Client: The site on my target, a MerR family transcriptional regulator from Comamonadaceae, is a largely helical patch of aromatic and aliphatic side chains, with several acids and an arginine alongside. How does an antibody Fv cover the greasy part while satisfying the polar groups?

The target is: MKPQPLEYTWLDARETVTVSDLSRACGLSAAELDELVEYGALQPLEQHRAERLFSAEYVMPLRSVGRLRLDFDLDLFTVALLFGYLNRIEALERQVQSLQAQLPGYELSTGEGADT

The starting Fv is: VH: EVQLLESGGGLVQPGGSLRLSCAASGFFGLLSIMSWVRQAPGKGLEWVSSIFLELGFKYYADSVKGRFTISRDNSKNTLYLQMNSLRAEDTAVYYCARSDYEIISKGFAFDVWGQGTTVTVSS VL: QAVLTQPASLSASPGASASLTCTLRSGFSVSSSDIYWYQQKPGSPPQYLLRYKSDSNKQQGSGVPSRFSGSKDASANAGILLISGLQSEDEADYYCMIHRSLEAVFGGGTKLTVL

Structure prediction before any mutation:
Amino acid sequence: MKPQPLEYTWLDARETVTVSDLSRACGLSAAELDELVEYGALQPLEQHRAERLFSAEYVMPLRSVGRLRLDFDLDLFTVALLFGYLNRIEALERQVQSLQAQLPGYELSTGEGADT
Amino acid sequence: EVQLLESGGGLVQPGGSLRLSCAASGFFGLLSIMSWVRQAPGKGLEWVSSIFLELGFKYYADSVKGRFTISRDNSKNTLYLQMNSLRAEDTAVYYCARSDYEIISKGFAFDVWGQGTTVTVSS
Amino acid sequence: QAVLTQPASLSASPGASASLTCTLRSGFSVSSSDIYWYQQKPGSPPQYLLRYKSDSNKQQGSGVPSRFSGSKDASANAGILLISGLQSEDEADYYCMIHRSLEAVFGGGTKLTVL
């Protein structure tokens, strides 16, 4: 396997990315990213107004959807749908893991809340 | 069968605010979009705003951006249009409409409509 | 310039055919566009009629008679709604529409009178 470029690997390790970094990583233009923000599919962080910042957690799922866009000639709204559902799945999985961590062991219980 | 019923229209002064409601009955599919479409007296149809129900993605016509907000309640049975900074040109019958997003054609048809509610913006 | 242009009115006799046009502005191509059509009678909300992209990619609205059909005139950059066998109840306003994702654009409408 080829290693990823150093700059891309460094971006993956950071908590935030600029719109320029995200555009390079995912293959969507800054204008296309702005449209995703307008839909509400992508939410910028408000800490730096000179250039918008985004969570670095967006990089990998958005890159994956950007590849699907090219492979299947998807329109930008379909990209937004796929990205939105991927983020919802991840959020729900984290919520399930958090709830499971709050449950005591149930070796003597009826089996509800078992590791599934 | 989906049915839609708008309410909340009335007479309001320029600069005022009004909230429209669209009560919906029936089942919404995964790709359902709810929209507001308006029609000024004696004029044609104008799309105002849409919301993709499952993920909450929203979009607005340029003529209303920053003044109007589309939303729904937590039960997903009622759609709202909050209208602020109203102008005379916002005078219209406001229709609520439902559609499914068509991924292949990259569009949607307004295939279910409410009866409309009338908004009059006048001094 | 308006994105979609429709003639304001059209008249035709009962039993004849009416051909309603919807012309796209320069910068939009009818060949790549899905054209949606709606009927509106006085005092009523609009009603979806049909969508036309091509003869192999079209949709008739639920309960819409087959005498309503779509086509295109590529040389005029226009969508066409054909209504054959005109009946008195076909007297209405007709709107075309195109869209881009969640953004929809309507034509100005054509009032069809059946004499």
């Amino acid at each position: 396997m080829k290693p990823q470029p150093l700059e891309y690997t460094w971006l993956d390790a950071r908590e935030t990315v600029t719109v320029s970094d995200l555009s390079r990583a995912c293959g969507l233009s800054a204008a296309e990213l702005d449209e995703l923000v307008e839909y509400g599919a992508l939410q910028p962080l408000e800490q730096h107004r000179a250039e918008r910042l985004f969570s670095a957690e967006y990089v990998m799922p958005l890159r994956s959807v950007g590849r699907l866009r090219l492979d299947f000639d998807l329109d930008l709204f379909t990209v937004a749908l796929l990205f939105g559902y991927l983020n919802r799945i991840e959020a729900l999985e984290r919520q399930v893991q958090s709830l499971q961590a709050q449950l005591p062991g149930y070796e003597l219980s009826t089996g509800e809340g078992a590791d599934t | 069968e989906v049915q839609l019923l708008e309410s909340g229209g009335g007479l309001v002064q320029p600069g005022g605010s009004l909230r429209l409601s669209c009560a919906a009955s029936g089942f919404f599919g995964l790709l359902s979009i709810m929209s507001w479409v308006r029609q000024a007296p004696g004029k044609g149809l104008e799309w105002v705003s849409s919301i993709f129900l499952e993920l909450g993605f929203k979009y607005y016509a340029d003529s209303v951006k920053g003044r109007f907000t589309i939303s729904r309640d937590n039960s997903k049975n009622t759609l709202y249009l909050q209208m602020n900074s109203l102008r005379a040109e916002d005078t219209a019958v406001y229709y609520c409409a439902r559609s499914d997003y068509e991924i292949i054609s990259k569009g949607f048809a307004f295939d279910v409509w409410g009866q409309g509610t009338t908004v009059t913006v006048s001094s | 310039q308006a994105v979609l242009t429709q003639p304001a009115s059209l008249s035709a006799s009962p039993g004849a055919s009416a051909s309603l046009t919807c012309t796209l502005r320069s910068g939009f191509s009818v060949s790549s566009s899905d054209i949606y059509w709606y009927q509106q009678k006085p005092g009523s909300p609009p009603q979806y009629l049909l969508r036309y992209k091509s003869d192999s990619n079209k949709q008739q609205g639920s309960g819409v008679p087959s005498r309503f059909s779509g086509s295109k005139d590529a040389s005029a950059n226009a969508g066409i709604l054909l209504i054959s066998g005109l009946q008195s109840e076909d007297e209405a306003d007709y709107y075309c529409m195109i869209h881009r994702s969640l953004e929809a654009v309507f034509g100005g409408g054509t009032k069809l009178t059946v004499l």

Consultant: Every structure and binding outcome here is a computed prediction, with no measurement behind it. HC and LC mark the binder's heavy and light chains, numbered sequentially along each.

At the start, HC F52, L55 and F57 in CDR-H2 cover the hydrophobic surface around target F77, L81 and Y85. HC E54 forms a salt bridge with target R88, and HC K65 another with target E38. Each mutant is compared with the reference, the best design so far.

Client: What does HC K106→Q do in CDR-H3?

Consultant: It is predicted to bind more tightly and becomes the reference. The lysine hydrogen-bonds to the backbone of target D73 and rests against D75. Glutamine keeps both contacts, touches target L74, and adds hydrogen bonds to the D75 backbone and to T78. HC Y101 also gains a hydrogen bond to target T78. An amide both donates and accepts hydrogen bonds, which may suit this loop better than a positive charge, despite the nearby acids.

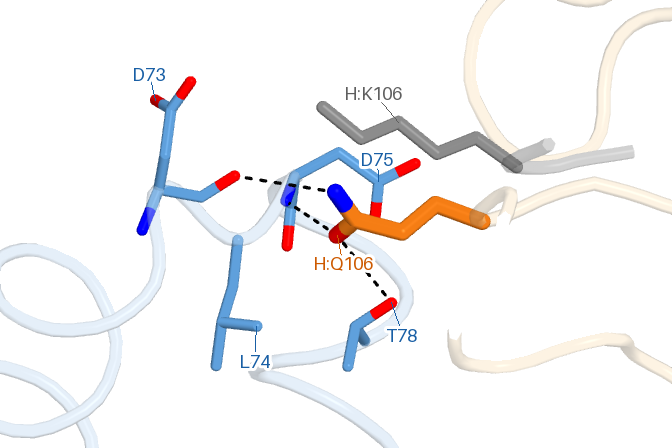
HC K106→Q, with the old side chain gray, the new one orange, and target D73, L74, D75 and T78 blue. Here and below, any dashes link polar atoms that lie close in one sampled model; the text counts only contacts that most of the models share.

Client: And LC H99→R, in CDR-L3?

Consultant: Predicted affinity is lower, so histidine stays. Neither residue makes lasting contact with the target. Elsewhere, HC F108 comes against target F77 while HC Y101 leaves target L81, so the effect may be indirect, through CDR-H3.

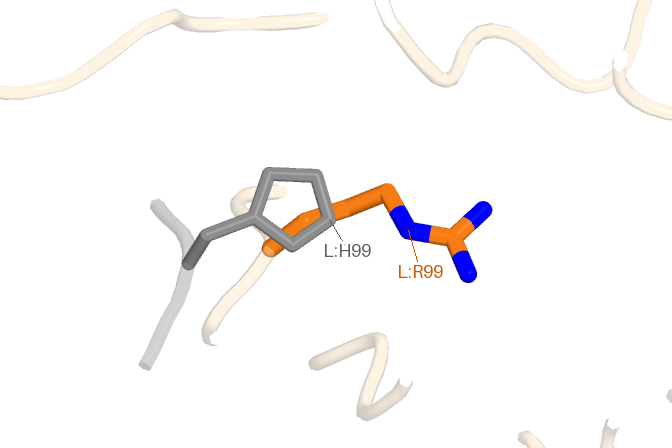
LC H99→R, with no target residue close enough to draw.

Client: What about HC L55→N?

Consultant: This mutant is predicted to bind far more weakly and is dropped. Leucine lies against target L81, G84 and Y85, whereas with asparagine the complex cannot be modelled reliably. A polar amide is probably a poor replacement for hydrocarbon on that surface.

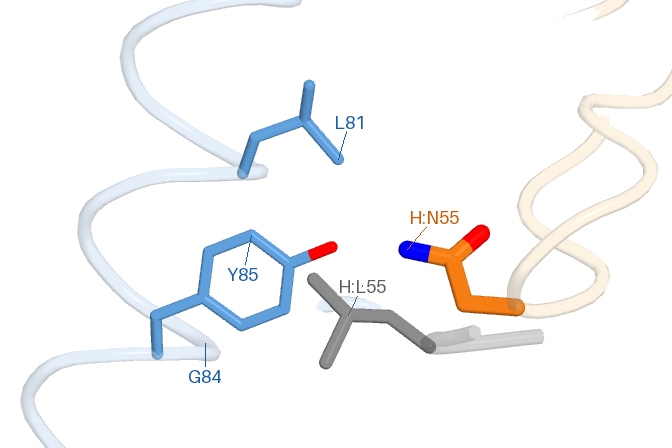
HC L55→N beside target L81, G84 and Y85.

Client: How does LC L102→T fare?

Consultant: Its predicted affinity is much lower, and leucine is kept. In the reference, this CDR-L3 residue meets the rings of target Y39 and F77. Threonine yields no dependable binding arrangement, perhaps because it is too short and polar to span them.

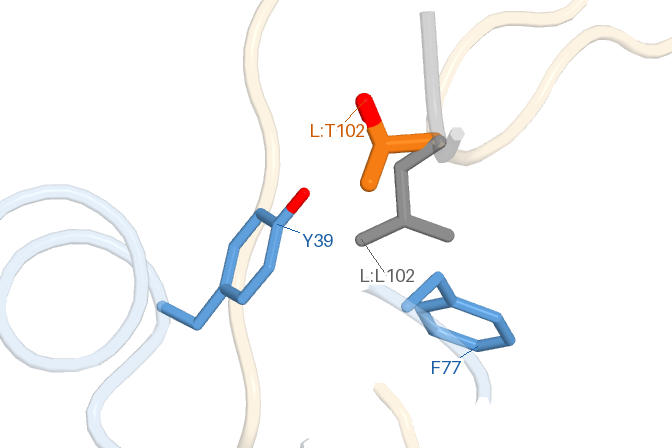
LC L102→T beside target Y39 and F77.

Client: And its neighbour, LC S101→G?

Consultant: Predicted affinity is higher, so it joins HC K106→Q in the reference. Serine only grazes target E35, Y39, D75, L76 and F77, and glycine brushes Y39, D75 and F77. No new contact explains the gain. Glycine may ease crowding or let the loop adopt a more comfortable backbone shape.

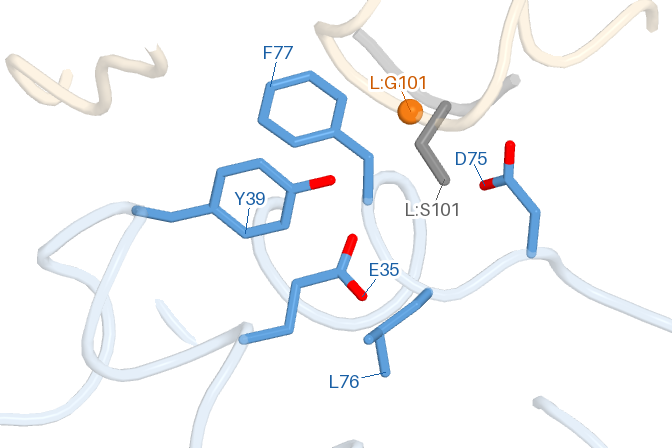
LC S101→G with target E35, Y39, D75, L76 and F77.

Client: With that glycine in place, what does LC H99→R do?

Consultant: Predicted affinity is about the same this time, and the reference stands. Again, neither histidine nor arginine engages the target steadily. The earlier penalty may depend on the rest of the loop, though the contacts do not show how.

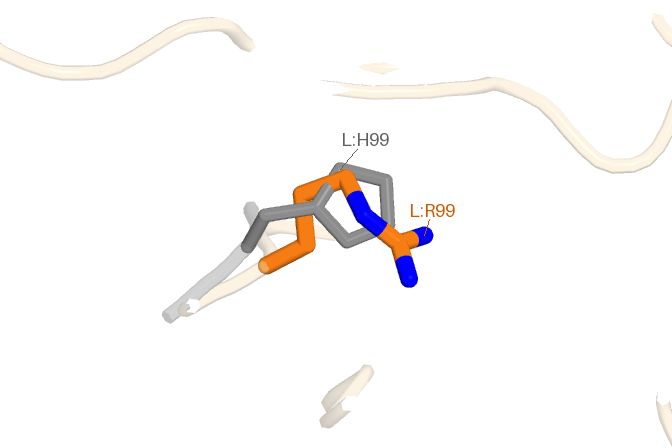
LC H99→R, with no target residue within drawing range.

Client: What happens with HC F57→W?

Consultant: It is predicted to bind much more weakly, so phenylalanine remains. That ring sits among target Y39, G40, A41, F77, A80 and L81. Tryptophan reaches target G84 but gives up Y39. In addition, HC L55 loses target L81 and G84, and the backbone hydrogen bond between HC K58 and target Y39 disappears. The larger ring seems to push its neighbours out of place.

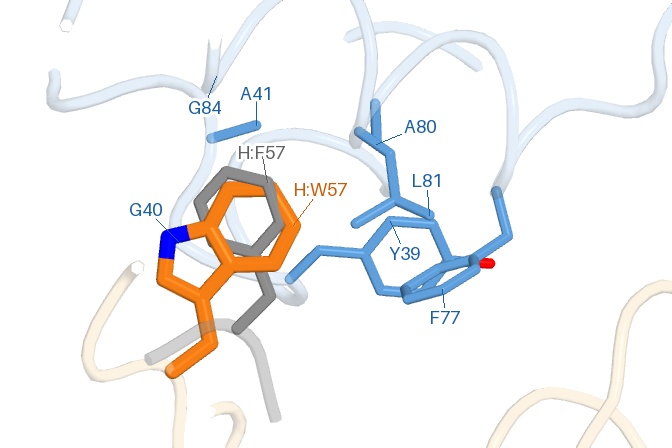
HC F57→W among target Y39, G40, A41, F77, A80, L81 and G84.

Client: And LC S31→G, in CDR-L1?

Consultant: There is essentially no change in predicted affinity, and serine stays. Neither residue has a persistent contact with the target, which fits that result.

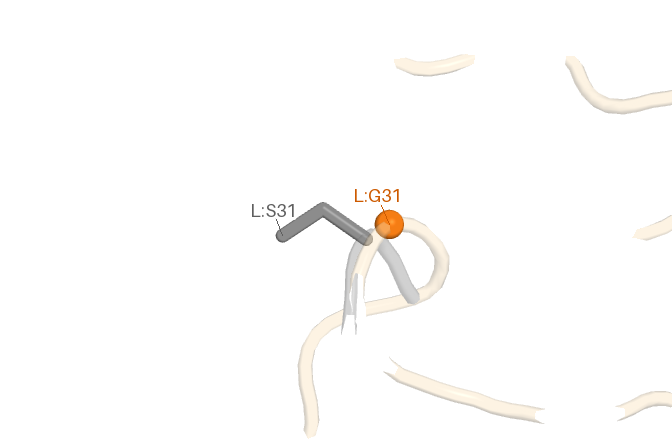
LC S31→G, with no target residue near enough to show.

Client: What does LC G101→L do?

Consultant: Predicted affinity is far lower, so glycine is retained. Where glycine only skims the target, leucine presses against its Y39 and L76, but HC F57 loses contact with target F77. Since glycine outdoes both serine and leucine, I infer that there is little room here, and that added bulk disturbs packing elsewhere.

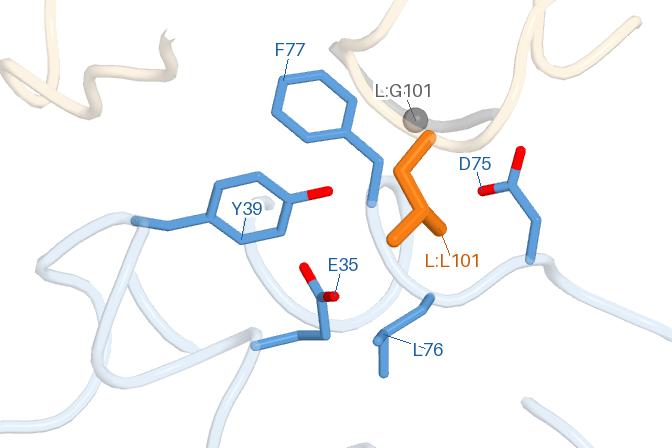
LC G101→L with target E35, Y39, D75, L76 and F77.

Client: How does LC L102→T behave with glycine next door?

Consultant: Once more it is predicted to bind far more weakly and is set aside. Leucine still contacts target Y39 and F77, and the threonine mutant again cannot be placed with any certainty. The preference for leucine holds with either neighbour.

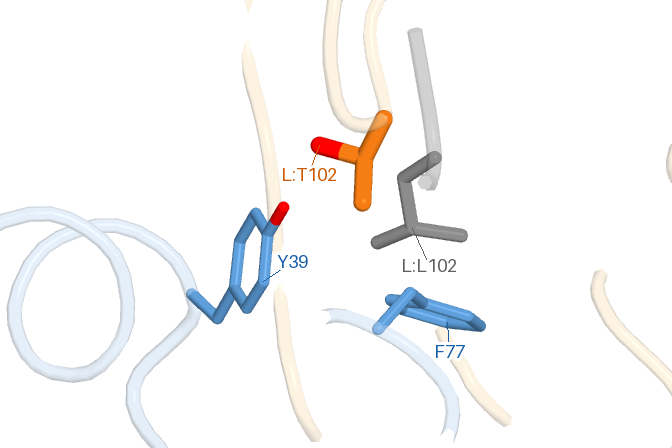
LC L102→T next to target Y39 and F77.

Client: What about HC E54→D, in CDR-H2?

Consultant: This mutant is predicted to bind more tightly, and the substitution is carried forward. Like glutamate, aspartate lies against target Y85 and makes both a salt bridge and a backbone hydrogen bond with R88. It also adds a hydrogen bond to Y85. Elsewhere, HC Y59 gains a hydrogen bond to target E38, while HC L30 loses a backbone hydrogen bond to target Y85. The shorter side chain probably positions its carboxylate to serve tyrosine and arginine together.

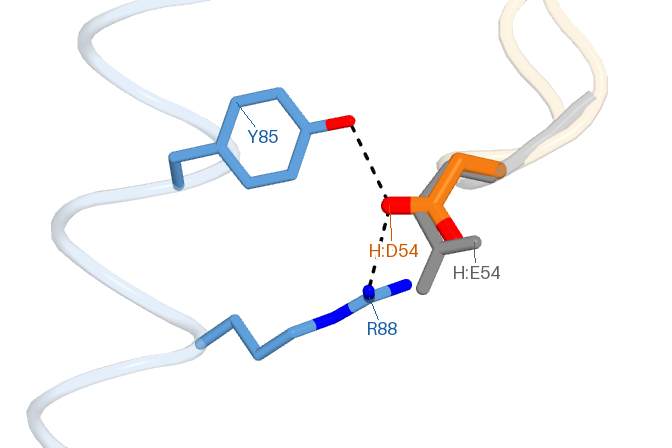
HC E54→D beside target Y85 and R88.

Client: And HC D54→P?

Consultant: Predicted affinity is much lower, so aspartate stays. Its bonds to target Y85 and R88 give way to a complex too uncertain to interpret. Proline has no charge or backbone NH and restricts the loop's shape, any of which could matter.

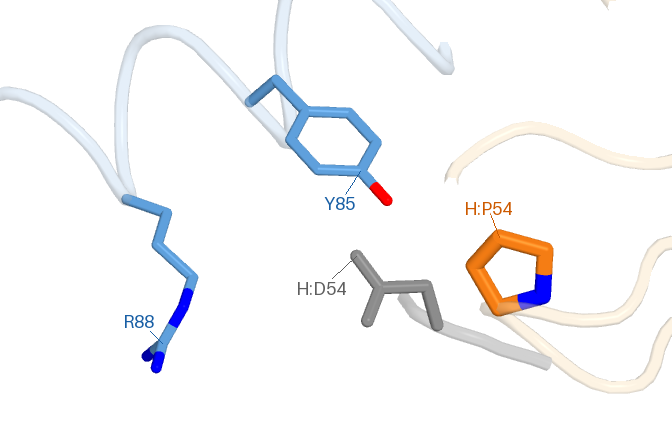
HC D54→P beside target Y85 and R88.

Client: How about HC D54→N?

Consultant: It is predicted to bind far more weakly and is not kept. No trustworthy binding geometry emerges. Asparagine is nearly the shape of aspartate but cannot form the salt bridge with target R88, which suggests that the charge matters.

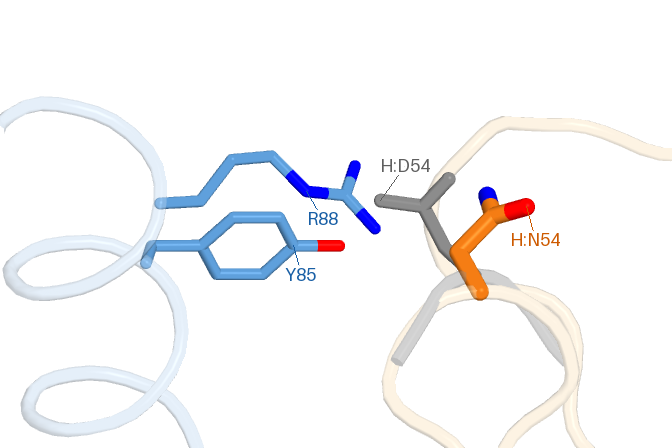
HC D54→N laid onto the earlier design's pose, with target Y85 and R88.

Client: What does HC D54→Q give?

Consultant: A much lower predicted affinity, leaving the reference unchanged. Glutamine makes only glancing contact with target Y85 and lacks aspartate's links to R88. HC L30 regains its backbone hydrogen bond to target Y85, but HC Y59 loses its bond to target E38, and HC Y101 loses target F77 and T78. Removing the charge appears to loosen the wider interface.

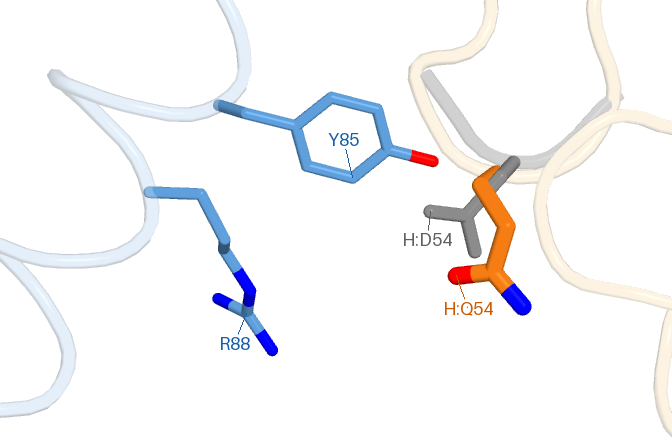
HC D54→Q beside target Y85 and R88.

Client: And LC F28→L, in CDR-L1?

Consultant: It is predicted to bind about as tightly as the reference and is not adopted. Neither side chain stays in contact with the target.

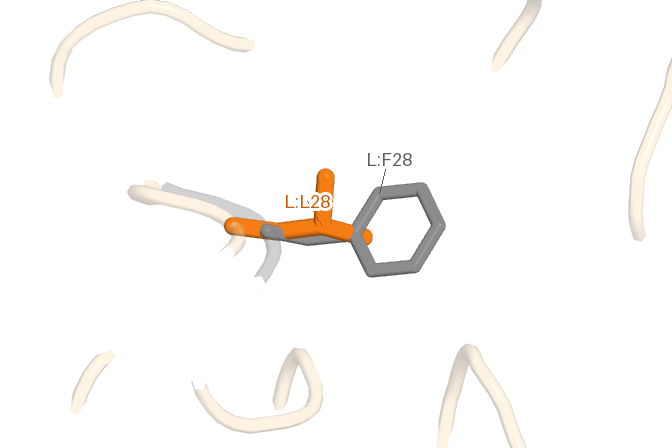
LC F28→L, with no target residue close enough to appear.

Client: What happens with HC F57→Y?

Consultant: Predicted affinity is roughly unchanged, so phenylalanine stays. Tyrosine keeps the contacts with target Y39, G40, A41, F77, A80 and L81, and hydrogen-bonds to the backbone of A80 and G84, which phenylalanine simply lies against. Those bonds may only repay the cost of taking the hydroxyl out of water. Unlike tryptophan, tyrosine appears to fit.

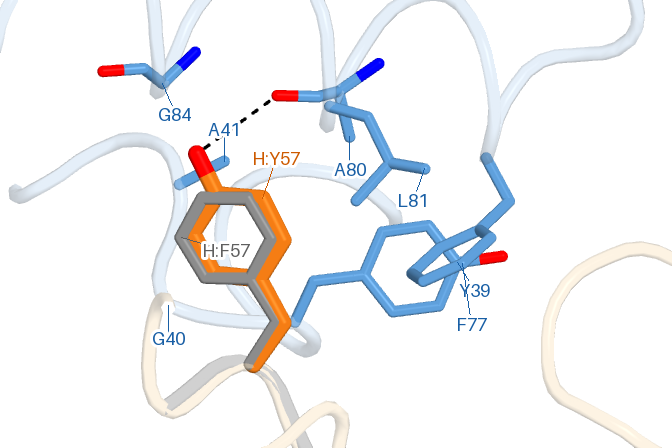
HC F57→Y among target Y39, G40, A41, F77, A80, L81 and G84.

Client: And HC D54→W?

Consultant: This mutant is predicted to bind much more weakly and is discarded. Aspartate engages target Y85 and R88, but tryptophan gives no credible model of the complex. Like the other uncharged replacements it cannot make the salt bridge, and its bulk may add to the trouble.

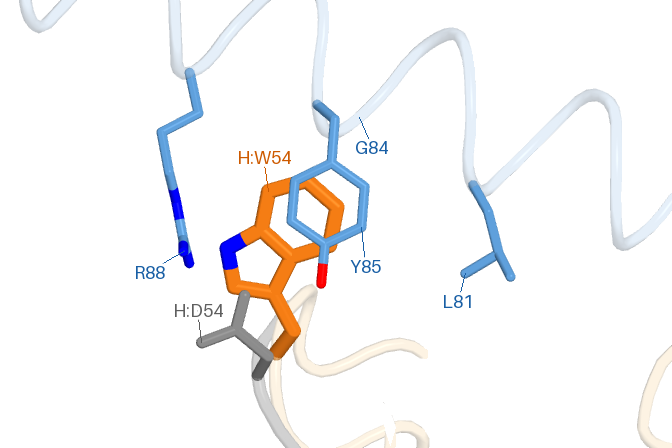
HC D54→W laid onto the earlier design's pose, with target L81, G84, Y85 and R88.

Client: Which design comes out best overall?

Consultant: The one carrying HC E54→D/HC K106→Q/LC S101→G. Its predicted affinity is far higher than that of the starting Fv, and its interface is modelled with confidence.

Its sequence is: VH: EVQLLESGGGLVQPGGSLRLSCAASGFFGLLSIMSWVRQAPGKGLEWVSSIFLDLGFKYYADSVKGRFTISRDNSKNTLYLQMNSLRAEDTAVYYCARSDYEIISQGFAFDVWGQGTTVTVSS VL: QAVLTQPASLSASPGASASLTCTLRSGFSVSSSDIYWYQQKPGSPPQYLLRYKSDSNKQQGSGVPSRFSGSKDASANAGILLISGLQSEDEADYYCMIHRGLEAVFGGGTKLTVL

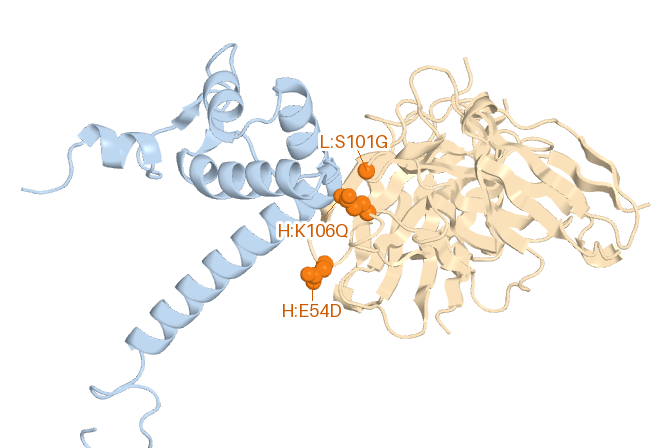
The whole final complex, with the target pale blue, the binder pale orange, and the side chains that differ from the start as orange spheres.

Client: So what does this target want from a binder?

Consultant: The predictions favor a hydrophobic centre of well-fitted side chains: leucine at HC 55 over target L81, G84 and Y85, phenylalanine or tyrosine at HC 57, and leucine at LC 102 against target Y39 and F77. Around it, they favor an acid at HC 54 for target R88 and Y85, preferably aspartate, glutamine at HC 106 for the target's D73 to T78 stretch, and glycine at LC 101. HC F52, K58, Y59, K65 and Y101 also make contacts, but no mutant tests them.

The predictions argue against removing the charge at HC 54, replacing either leucine with a small polar residue, or adding bulk with tryptophan at HC 57 or leucine at LC 101. The substitutions at LC 28, 31 and 99, which lack steady target contacts, bring no predicted gain.